The binder covers a mostly helical surface of the cell division protein ZapA from Chitinophagia, where charged and polar side chains alternate with small hydrophobic patches. The binder is a nanobody, numbered sequentially along its chain rather than by an antibody scheme. Every structure and every verdict on binding here is computed, and none has been tested by experiment.

Target sequence, possibly one domain of the protein: MSDNLIDTPENMIPVNILIADRNYRVKISPKDEEAVRKTAALINQKMVEFKSMYAGSDTQDYISMVLLWFTTEQQQNGQKLYELESIQAQIDSMTTAIDKVLVNTNL

Starting nanobody: EVQLQASGGGLVQAGGSLRLSCAASRSISDFVSLGWYRQAPGKQRELVASIYFNDGTLYPDSVKGRFAISRDNAENTVYLQMNSLKPEDTAVYYCNTVDEYNNSFWGQGTQVTVSS

Predicted starting complex, target first:
Amino acid sequence: MSDNLIDTPENMIPVNILIADRNYRVKISPKDEEAVRKTAALINQKMVEFKSMYAGSDTQDYISMVLLWFTTEQQQNGQKLYELESIQAQIDSMTTAIDKVLVNTNL
Amino acid sequence: EVQLQASGGGLVQAGGSLRLSCAASRSISDFVSLGWYRQAPGKQRELVASIYFNDGTLYPDSVKGRFAISRDNAENTVYLQMNSLKPEDTAVYYCNTVDEYNNSFWGQGTQVTVSS
């Protein structure tokens, strides 16, 4: 039984992954654990870096900035009209959230 | 545990160049992020440059085009090449590493002073 689990791509282990301020319990293949942890850690580090570079209001704002950064990087390998329109909509939403932070920090 | 030792700071004239080094006590290929931060007197510490495990980089606008981060995995060393230095770049510079569990490790600072 355990030998078959080792040989199959579908055997999964539970791991706890921290993204921002929340832990997520996910089941992943042992062969993917390092890649998933590195990806989550990269997201968290970019949030730290964006907090240092840009004033924001909350965790959702910084997650949105990280998401926009990653999707824009992927767009540079090819041009897709739909993805460009999605990025523009996200930018408009983030501008509103950032304005709220500036008002609150001045009060 | 990781020990980081930053060096290469000093006094330089405006327009000059410096290269900072950060030697790590273990392999730097294991880290998710390697970076440099700086702190000027009376100011908050700010990001200067990051390099990631996928070789992506990030620079704030204040140094983009003038500073370049790099690494040498064989020597376990991270570098910051600083060109076209300005008096505003005067600060203590700190190297930083982040592992896959988001543990952050910091080196001792090295002073960079840019005179006009």

At the start, the nanobody's CDR1 loop lies over the target's Lys38, Ala41, Leu42 and Gln45. CDR2 runs from Lys38 and Leu42 past Lys46 and Glu49 to Met53, with support from the framework, and CDR3 covers Arg37, Lys38, Ala41, Asn44 and Gln45. Each step changes the nanobody and compares the result with the parent, the best design up to that point.

Step 1 changes Ser33 to Thr in CDR1, and predicted affinity is lower. The serine rests against the target's Gln45, whereas the threonine variant cannot be placed reliably. The extra methyl group may crowd this spot, but there is no trustworthy structure to show it.

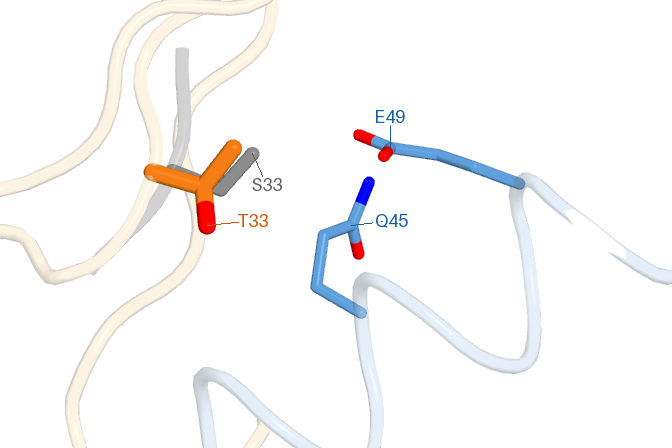
Ser33 to Thr near the target's Gln45 and Glu49, with the old side chain in gray, the new one in orange and target residues in blue. Here and below, any dashes link polar atoms that lie close in one sampled model; the discussion ignores those that don't recur across predictions.

Step 2, Glu100 to Trp in CDR3, is expected to hurt. The glutamate lies along the target's Arg37 and Lys38, though also near the like charge of Glu34. With tryptophan the binding mode becomes uncertain. An acid beside these basic residues is plausibly worth more than relief from the repulsion, or the indole may be too large.

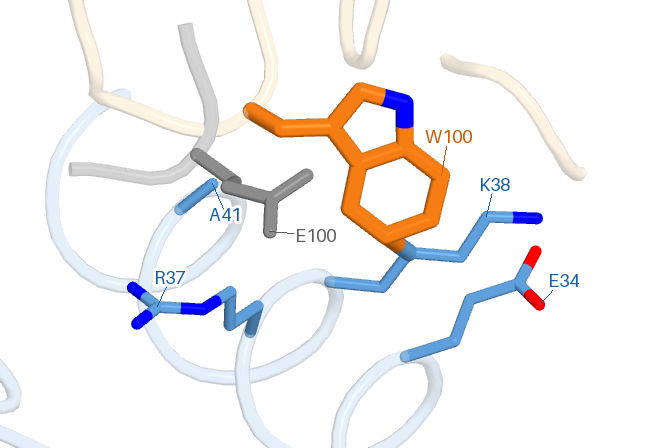
Glu100 to Trp, shown with the target's Glu34, Arg37, Lys38 and Ala41.

Step 3 pairs Tyr52 to Leu with Leu58 to Val, both in CDR2, and predicted affinity is far lower. Tyr52 lies against the target's Leu42 and hydrogen bonds to Lys46 and Glu49, while Leu58 covers Glu49 and Met53. The variant has no dependable pose. Leucine cannot make the tyrosine's bonds and valine has less reach, but their effects cannot be separated.

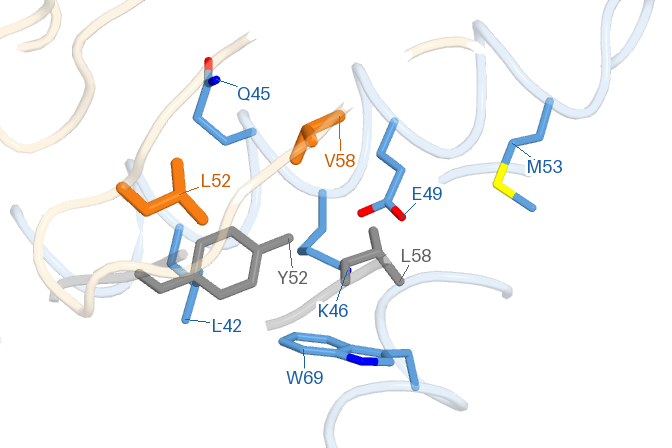
Tyr52 to Leu and Leu58 to Val among the target's Leu42, Gln45, Lys46, Glu49, Met53 and Trp69.

In step 4, Tyr52 to Glu and Thr57 to Tyr together are expected to hurt badly. Again no reliable complex emerges. Glutamate would put a negative charge beside the target's Glu49, a likely source of trouble. However, Thr57 only grazes the target's Trp69, and a large ring there could have its own cost.

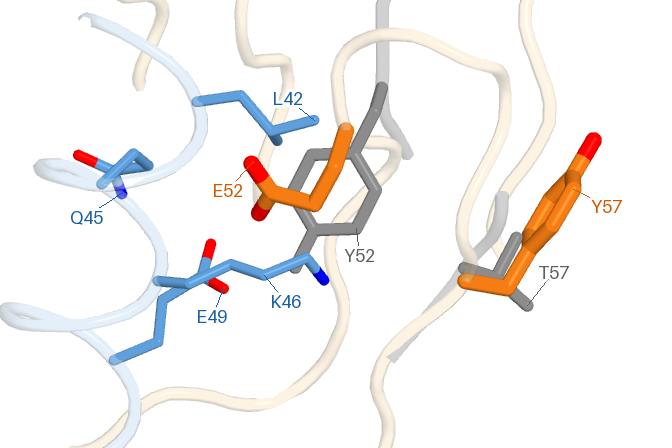
Tyr52 to Glu and Thr57 to Tyr, laid onto the parent's pose beside the target's Leu42, Gln45, Lys46 and Glu49.

Step 5 changes Ser29 to Ala in CDR1, leaving predicted affinity about the same. The serine just brushes the target's Lys38, and the alanine makes no lasting contact, as might be expected at the rim of an interface. The nanobody's Glu100 is no longer close to the target's Glu34, with no evident benefit.

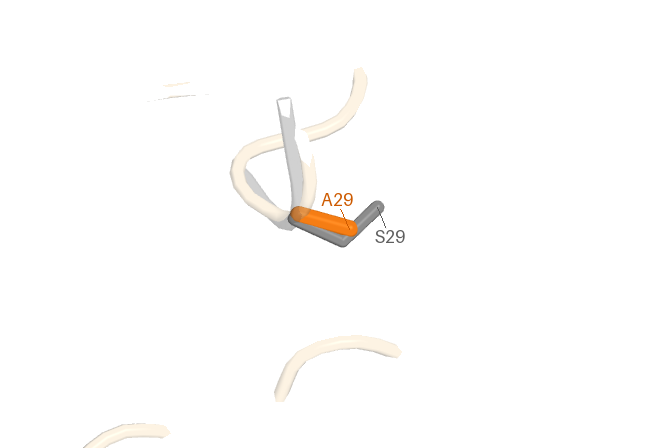
Ser29 to Ala, with the old binder laid onto the new pose and no target residue near enough to draw.

Step 6 combines Ser29 to Leu with Leu58 to Pro and is expected neither to help nor to hurt. Leu29 finds no steady partner. Pro58 keeps contact with the target's Glu49 but no longer reaches Met53. The nanobody also loses the hydrogen bonds from Ser50 to Glu49 and from Tyr52 to Lys46, and the contacts do not explain why these losses cost so little. The starting design remains the parent.

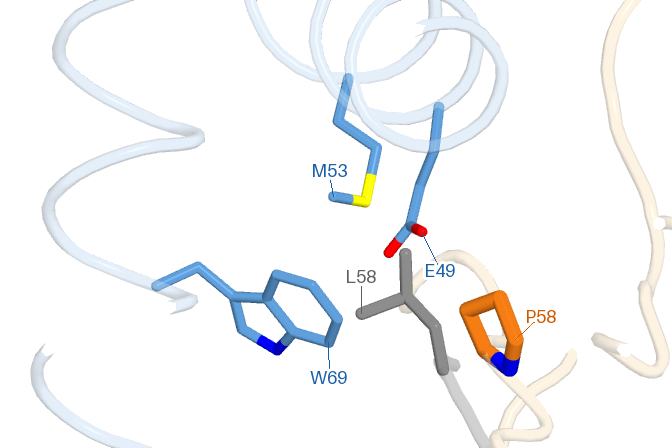
Leu58 to Pro near the target's Glu49, Met53 and Trp69.

Step 7 brings Leu58 to Phe and, in CDR3, Tyr101 to Trp; predicted affinity is higher. Both keep their partners, Phe58 against the target's Glu49 and Met53, and Trp101 against Arg37. Broader rings may cover these long side chains better, since aromatics suit both methionine and arginine, though neither change can be credited alone.

Elsewhere, the nanobody's Tyr52 gains contact with the target's Gln45, and its Asn102 with Leu18. Hydrogen bonds disappear between Ser50 and Glu49, Tyr52 and Lys46, and Asn102 and the backbone of Ala41. Both changes are carried forward in the new parent.

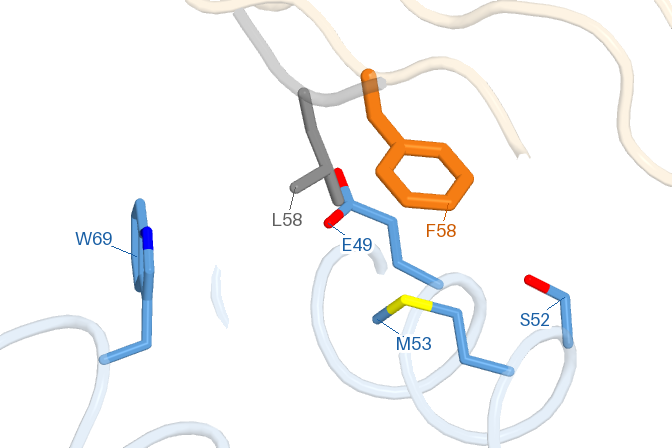
Leu58 to Phe beside the target's Glu49, Ser52, Met53 and Trp69.

Step 8 applies Ser33 to Thr to this parent, where it is expected to hurt. Here the serine hydrogen bonds to the target's Gln45, while threonine touches it without bonding. The nanobody's Tyr52 and Val98 also lose contact with Gln45, although the bonds from Ser50 to Glu49 and Tyr52 to Lys46 return. Together with step 1, this suggests that a branched side chain disturbs the fit around the glutamine.

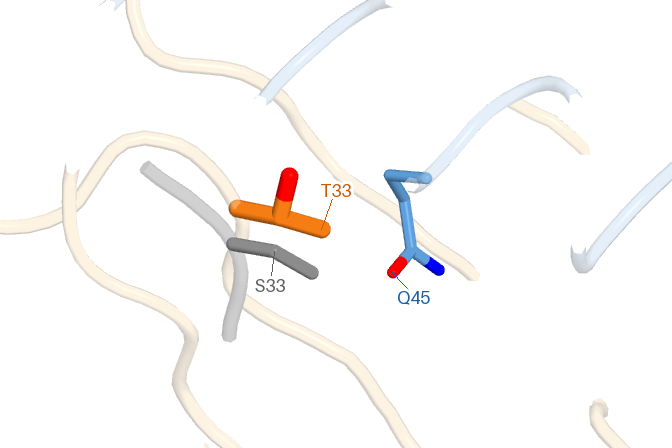
Ser33 to Thr next to the target's Gln45.

With Tyr52 to Asp and Phe58 to Trp in step 9, predicted affinity falls steeply. The parent's tyrosine spans the target's Leu42, Gln45, Lys46 and Glu49, and its phenylalanine covers Glu49 and Met53. The variant's placement is too uncertain to read. As in step 4, an acid facing Glu49 is a suspect, but the bulkier ring at 58 may contribute.

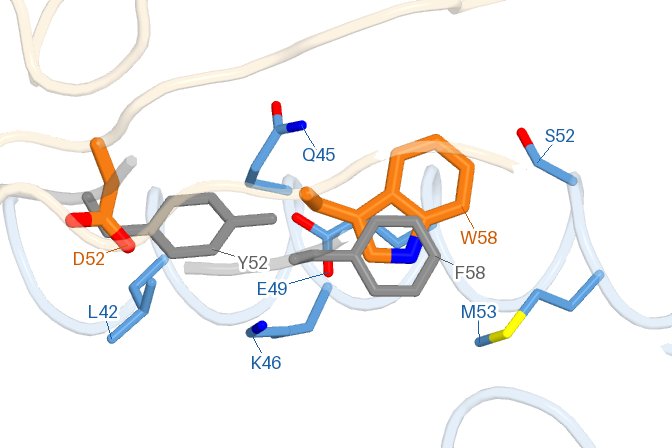
Tyr52 to Asp and Phe58 to Trp with the target's Leu42, Gln45, Lys46, Glu49, Ser52 and Met53.

Step 10 changes only Tyr52 to Phe, which is expected to hurt greatly. The ring still meets the target's Leu42, Gln45, Lys46 and Glu49, but the hydrogen bond to Glu49 goes with the hydroxyl. A wholly nonpolar group against that carboxylate appears costly, even when it fills much the same space.

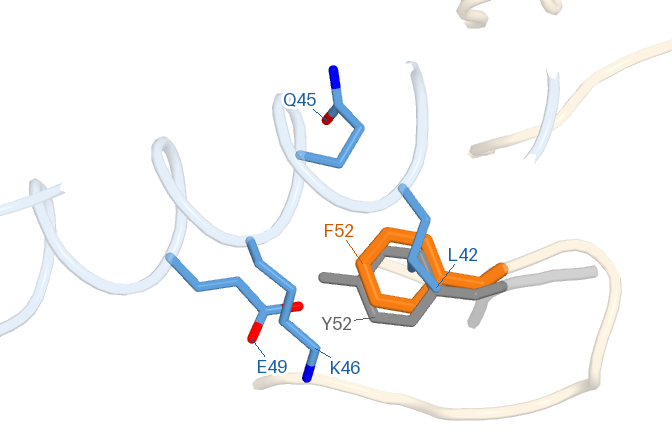
Tyr52 to Phe against the target's Leu42, Gln45, Lys46 and Glu49.

Predicted affinity is lower for step 11, Tyr52 to Arg. Arginine keeps the contact with the target's Leu42 and forms a salt bridge with Glu49, but brings its positive charge close to Lys46. The nanobody's Ser50 regains its bond to Glu49, while Phe53 loses touch with Lys38. With opposite target charges so close together, attraction to one probably comes with repulsion from the other.

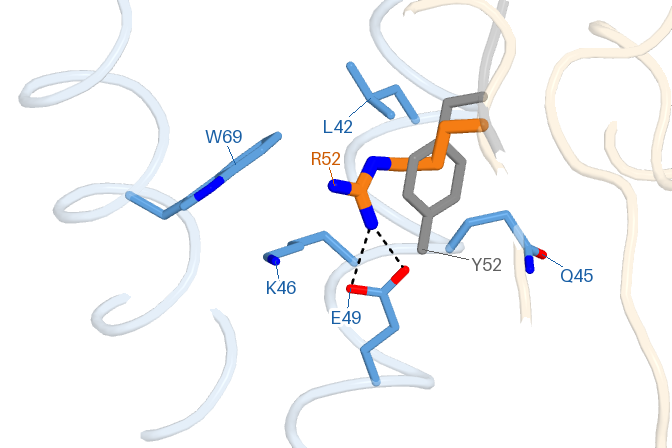
Tyr52 to Arg among the target's Leu42, Gln45, Lys46, Glu49 and Trp69.

Step 12 makes Ser33 to Gly and, in CDR3, Val98 to Tyr, a pair that is expected to hurt. Glycine gives up the hydrogen bond to the target's Gln45 and hardly reaches it, while Tyr98 keeps the valine's contact with Gln45 and extends to Ala41. The whole nanobody shifts, parting Tyr52 from Gln45 and Phe58 from Glu49, although Ser50 bonds to Glu49 and Tyr52 to Lys46 again. Either the lost hydroxyl or the added bulk could be responsible.

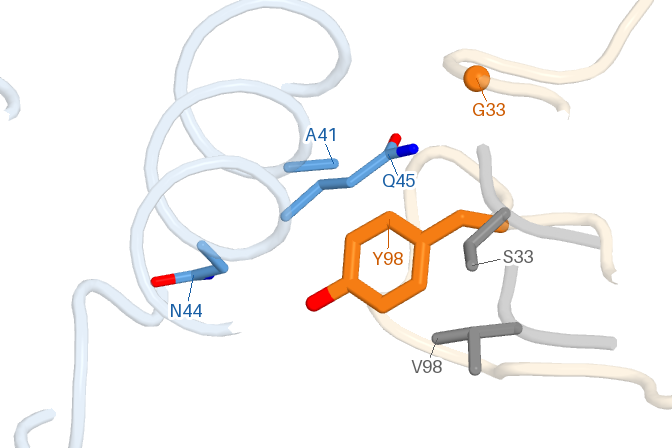
Val98 to Tyr and Ser33 to Gly near the target's Ala41, Asn44 and Gln45.

Step 13, Tyr52 to Met with Trp101 to Asp, gives much lower predicted affinity. Methionine touches the target's Leu42 and Gln45 but leaves Lys46 and Glu49. Asp101 replaces the ring's contact with Arg37 by a salt bridge. Meanwhile the nanobody's Val32 loses Leu42, Val98 loses Gln45, and Asn102 touches Asn44 without its former hydrogen bond. The result fits a penalty for nonpolar residues at 52, but says little about the salt bridge alone.

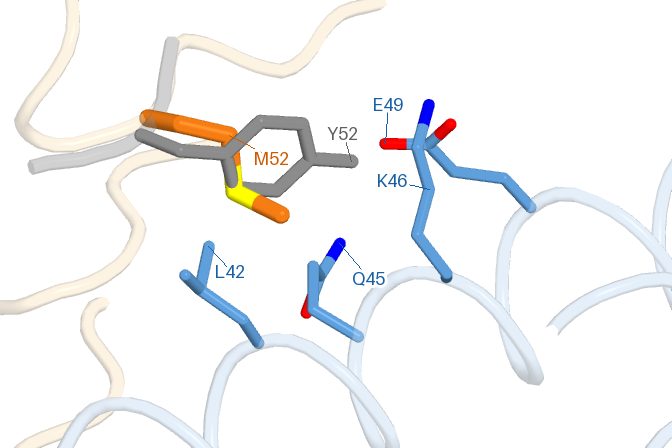
Tyr52 to Met beside the target's Leu42, Gln45, Lys46 and Glu49.

In step 14, Tyr52 to Asn leaves predicted affinity essentially unchanged. Asparagine retains only the contact with the target's Leu42, and the nanobody's Ser50 takes over the hydrogen bonding to Glu49. The large ring thus seems dispensable when its replacement is polar and uncharged and the carboxylate still has a partner. The parent keeps its tyrosine.

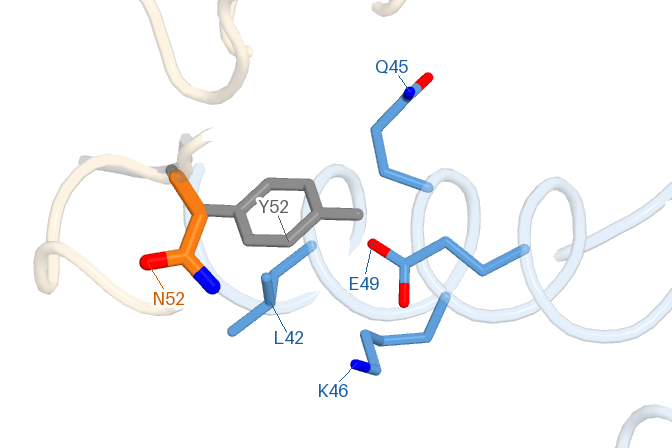
Tyr52 to Asn, shown with the target's Leu42, Gln45, Lys46 and Glu49.

Step 15 changes Tyr52 to His and is expected to help. Histidine gives up the contacts with the target's Gln45 and Lys46, but rests on Leu42 and hydrogen bonds to Glu49, which the nanobody's Ser50 now bonds as well. A compact, mostly neutral ring may suit this site because it serves both the leucine and the carboxylate without setting a full charge beside Lys46. His52 joins the parent.

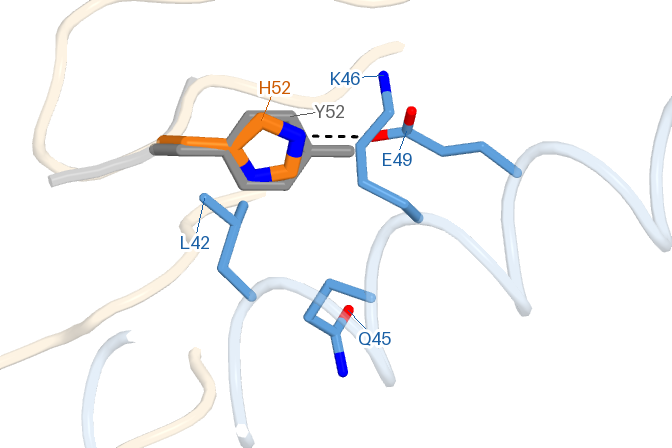
Tyr52 to His with the target's Leu42, Gln45, Lys46 and Glu49 around it.

Step 16 pairs Ser50 to Asp in CDR2 with Val98 to Lys, and predicted affinity drops. Both new side chains hydrogen bond to the target's Gln45. However, Asp50 replaces the serine's bond to Glu49 with a like charge close to it, and the nanobody's Asn102 loses contact with Ala41. The repulsion probably outweighs the new bonds.

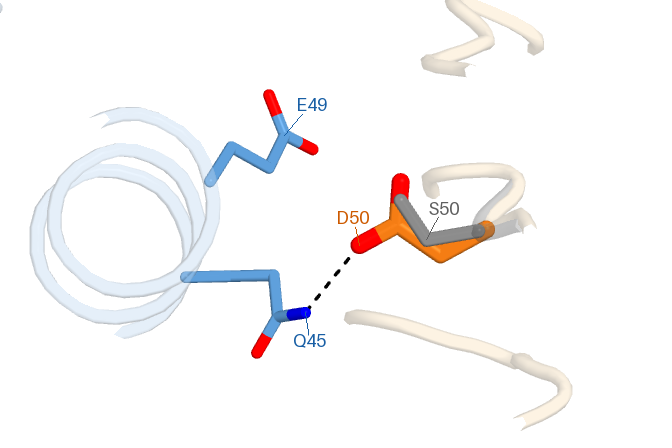
Ser50 to Asp beside the target's Gln45 and Glu49.

Step 17 makes Ser50 to Asp by itself, and this is expected to hurt severely. The serine's bond to the target's Glu49 gives way to a complex that cannot be modelled with confidence. Aspartate is therefore enough to cause a predicted loss, and Lys98 appears to soften it in step 16, perhaps by offsetting the negative charge.

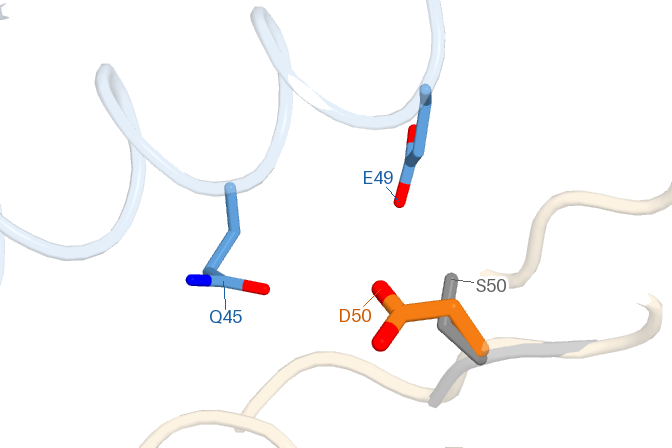
Ser50 to Asp, laid onto the parent's pose near the target's Gln45 and Glu49.

For step 18, Val98 to Pro, predicted affinity is far lower. Valine sits against the target's Gln45, and the proline variant has no well-defined placement. Proline removes a backbone NH and restricts the chain, so it may distort the base of CDR3.

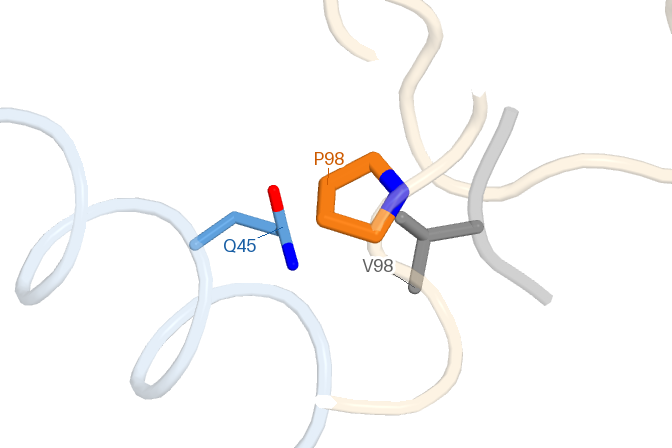
Val98 to Pro, laid onto the parent's pose next to the target's Gln45.

Step 19 changes Ser50 to His, and predicted affinity rises. Histidine keeps the serine's hydrogen bond to the target's Glu49, adds one to Gln45, and lies against Gln45, Val48 and Glu49. Like aspartate it reaches the glutamine, but it brings no negative charge and adds nonpolar contact, which probably explains the difference. His50 is kept.

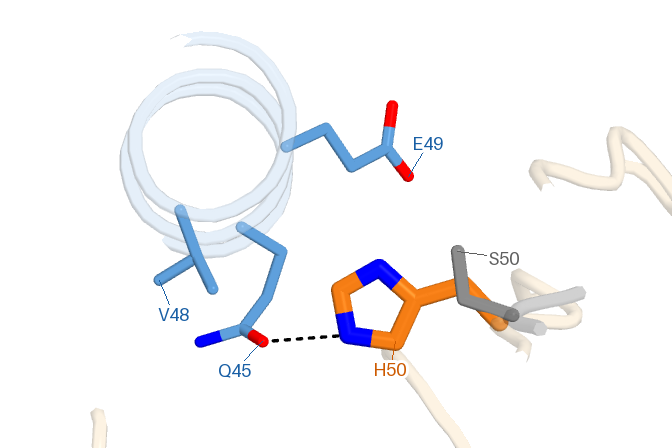
Ser50 to His against the target's Gln45, Val48 and Glu49.

The best design overall carries Ser50 to His, Tyr52 to His, Leu58 to Phe and Tyr101 to Trp. Its predicted affinity is far higher than that of the start, although the modelled interface is only moderately confident.

Final nanobody: EVQLQASGGGLVQAGGSLRLSCAASRSISDFVSLGWYRQAPGKQRELVAHIHFNDGTFYPDSVKGRFAISRDNAENTVYLQMNSLKPEDTAVYYCNTVDEWNNSFWGQGTQVTVSS

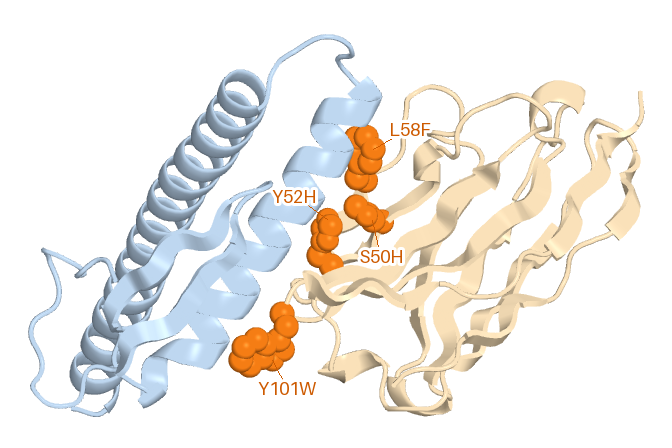
The whole final complex, with the target in pale blue, the binder in pale orange and the side chains that differ from the start as orange spheres.

On this face of ZapA, the predictions favor polar, uncharged partners for the target's Gln45 and Glu49. Histidine does best at binder positions 50 and 52, where it can hydrogen bond while touching Val48 or Leu42. Around them, the favored design has Phe58 over the target's Met53 and Trp101 against Arg37, a combination whose benefit is predicted only as a pair. Binder Ser33 and Val98 are best left in place against Gln45, as is Glu100 beside Arg37 and Lys38. The nanobody's Val32, Phe53 and Asn102 complete the interface but are never varied, while position 29 appears tolerant.

The predictions disfavor an acid at binder position 50, arginine or phenylalanine at 52, threonine at 33, proline at 98 and tryptophan at 100. Acids and aliphatic side chains at 52 also fare badly, though only ever alongside other changes. Near the target's Lys46 and Glu49, a well-placed hydrogen bond from a neutral side chain is expected to serve better than added charge or bare hydrophobic surface.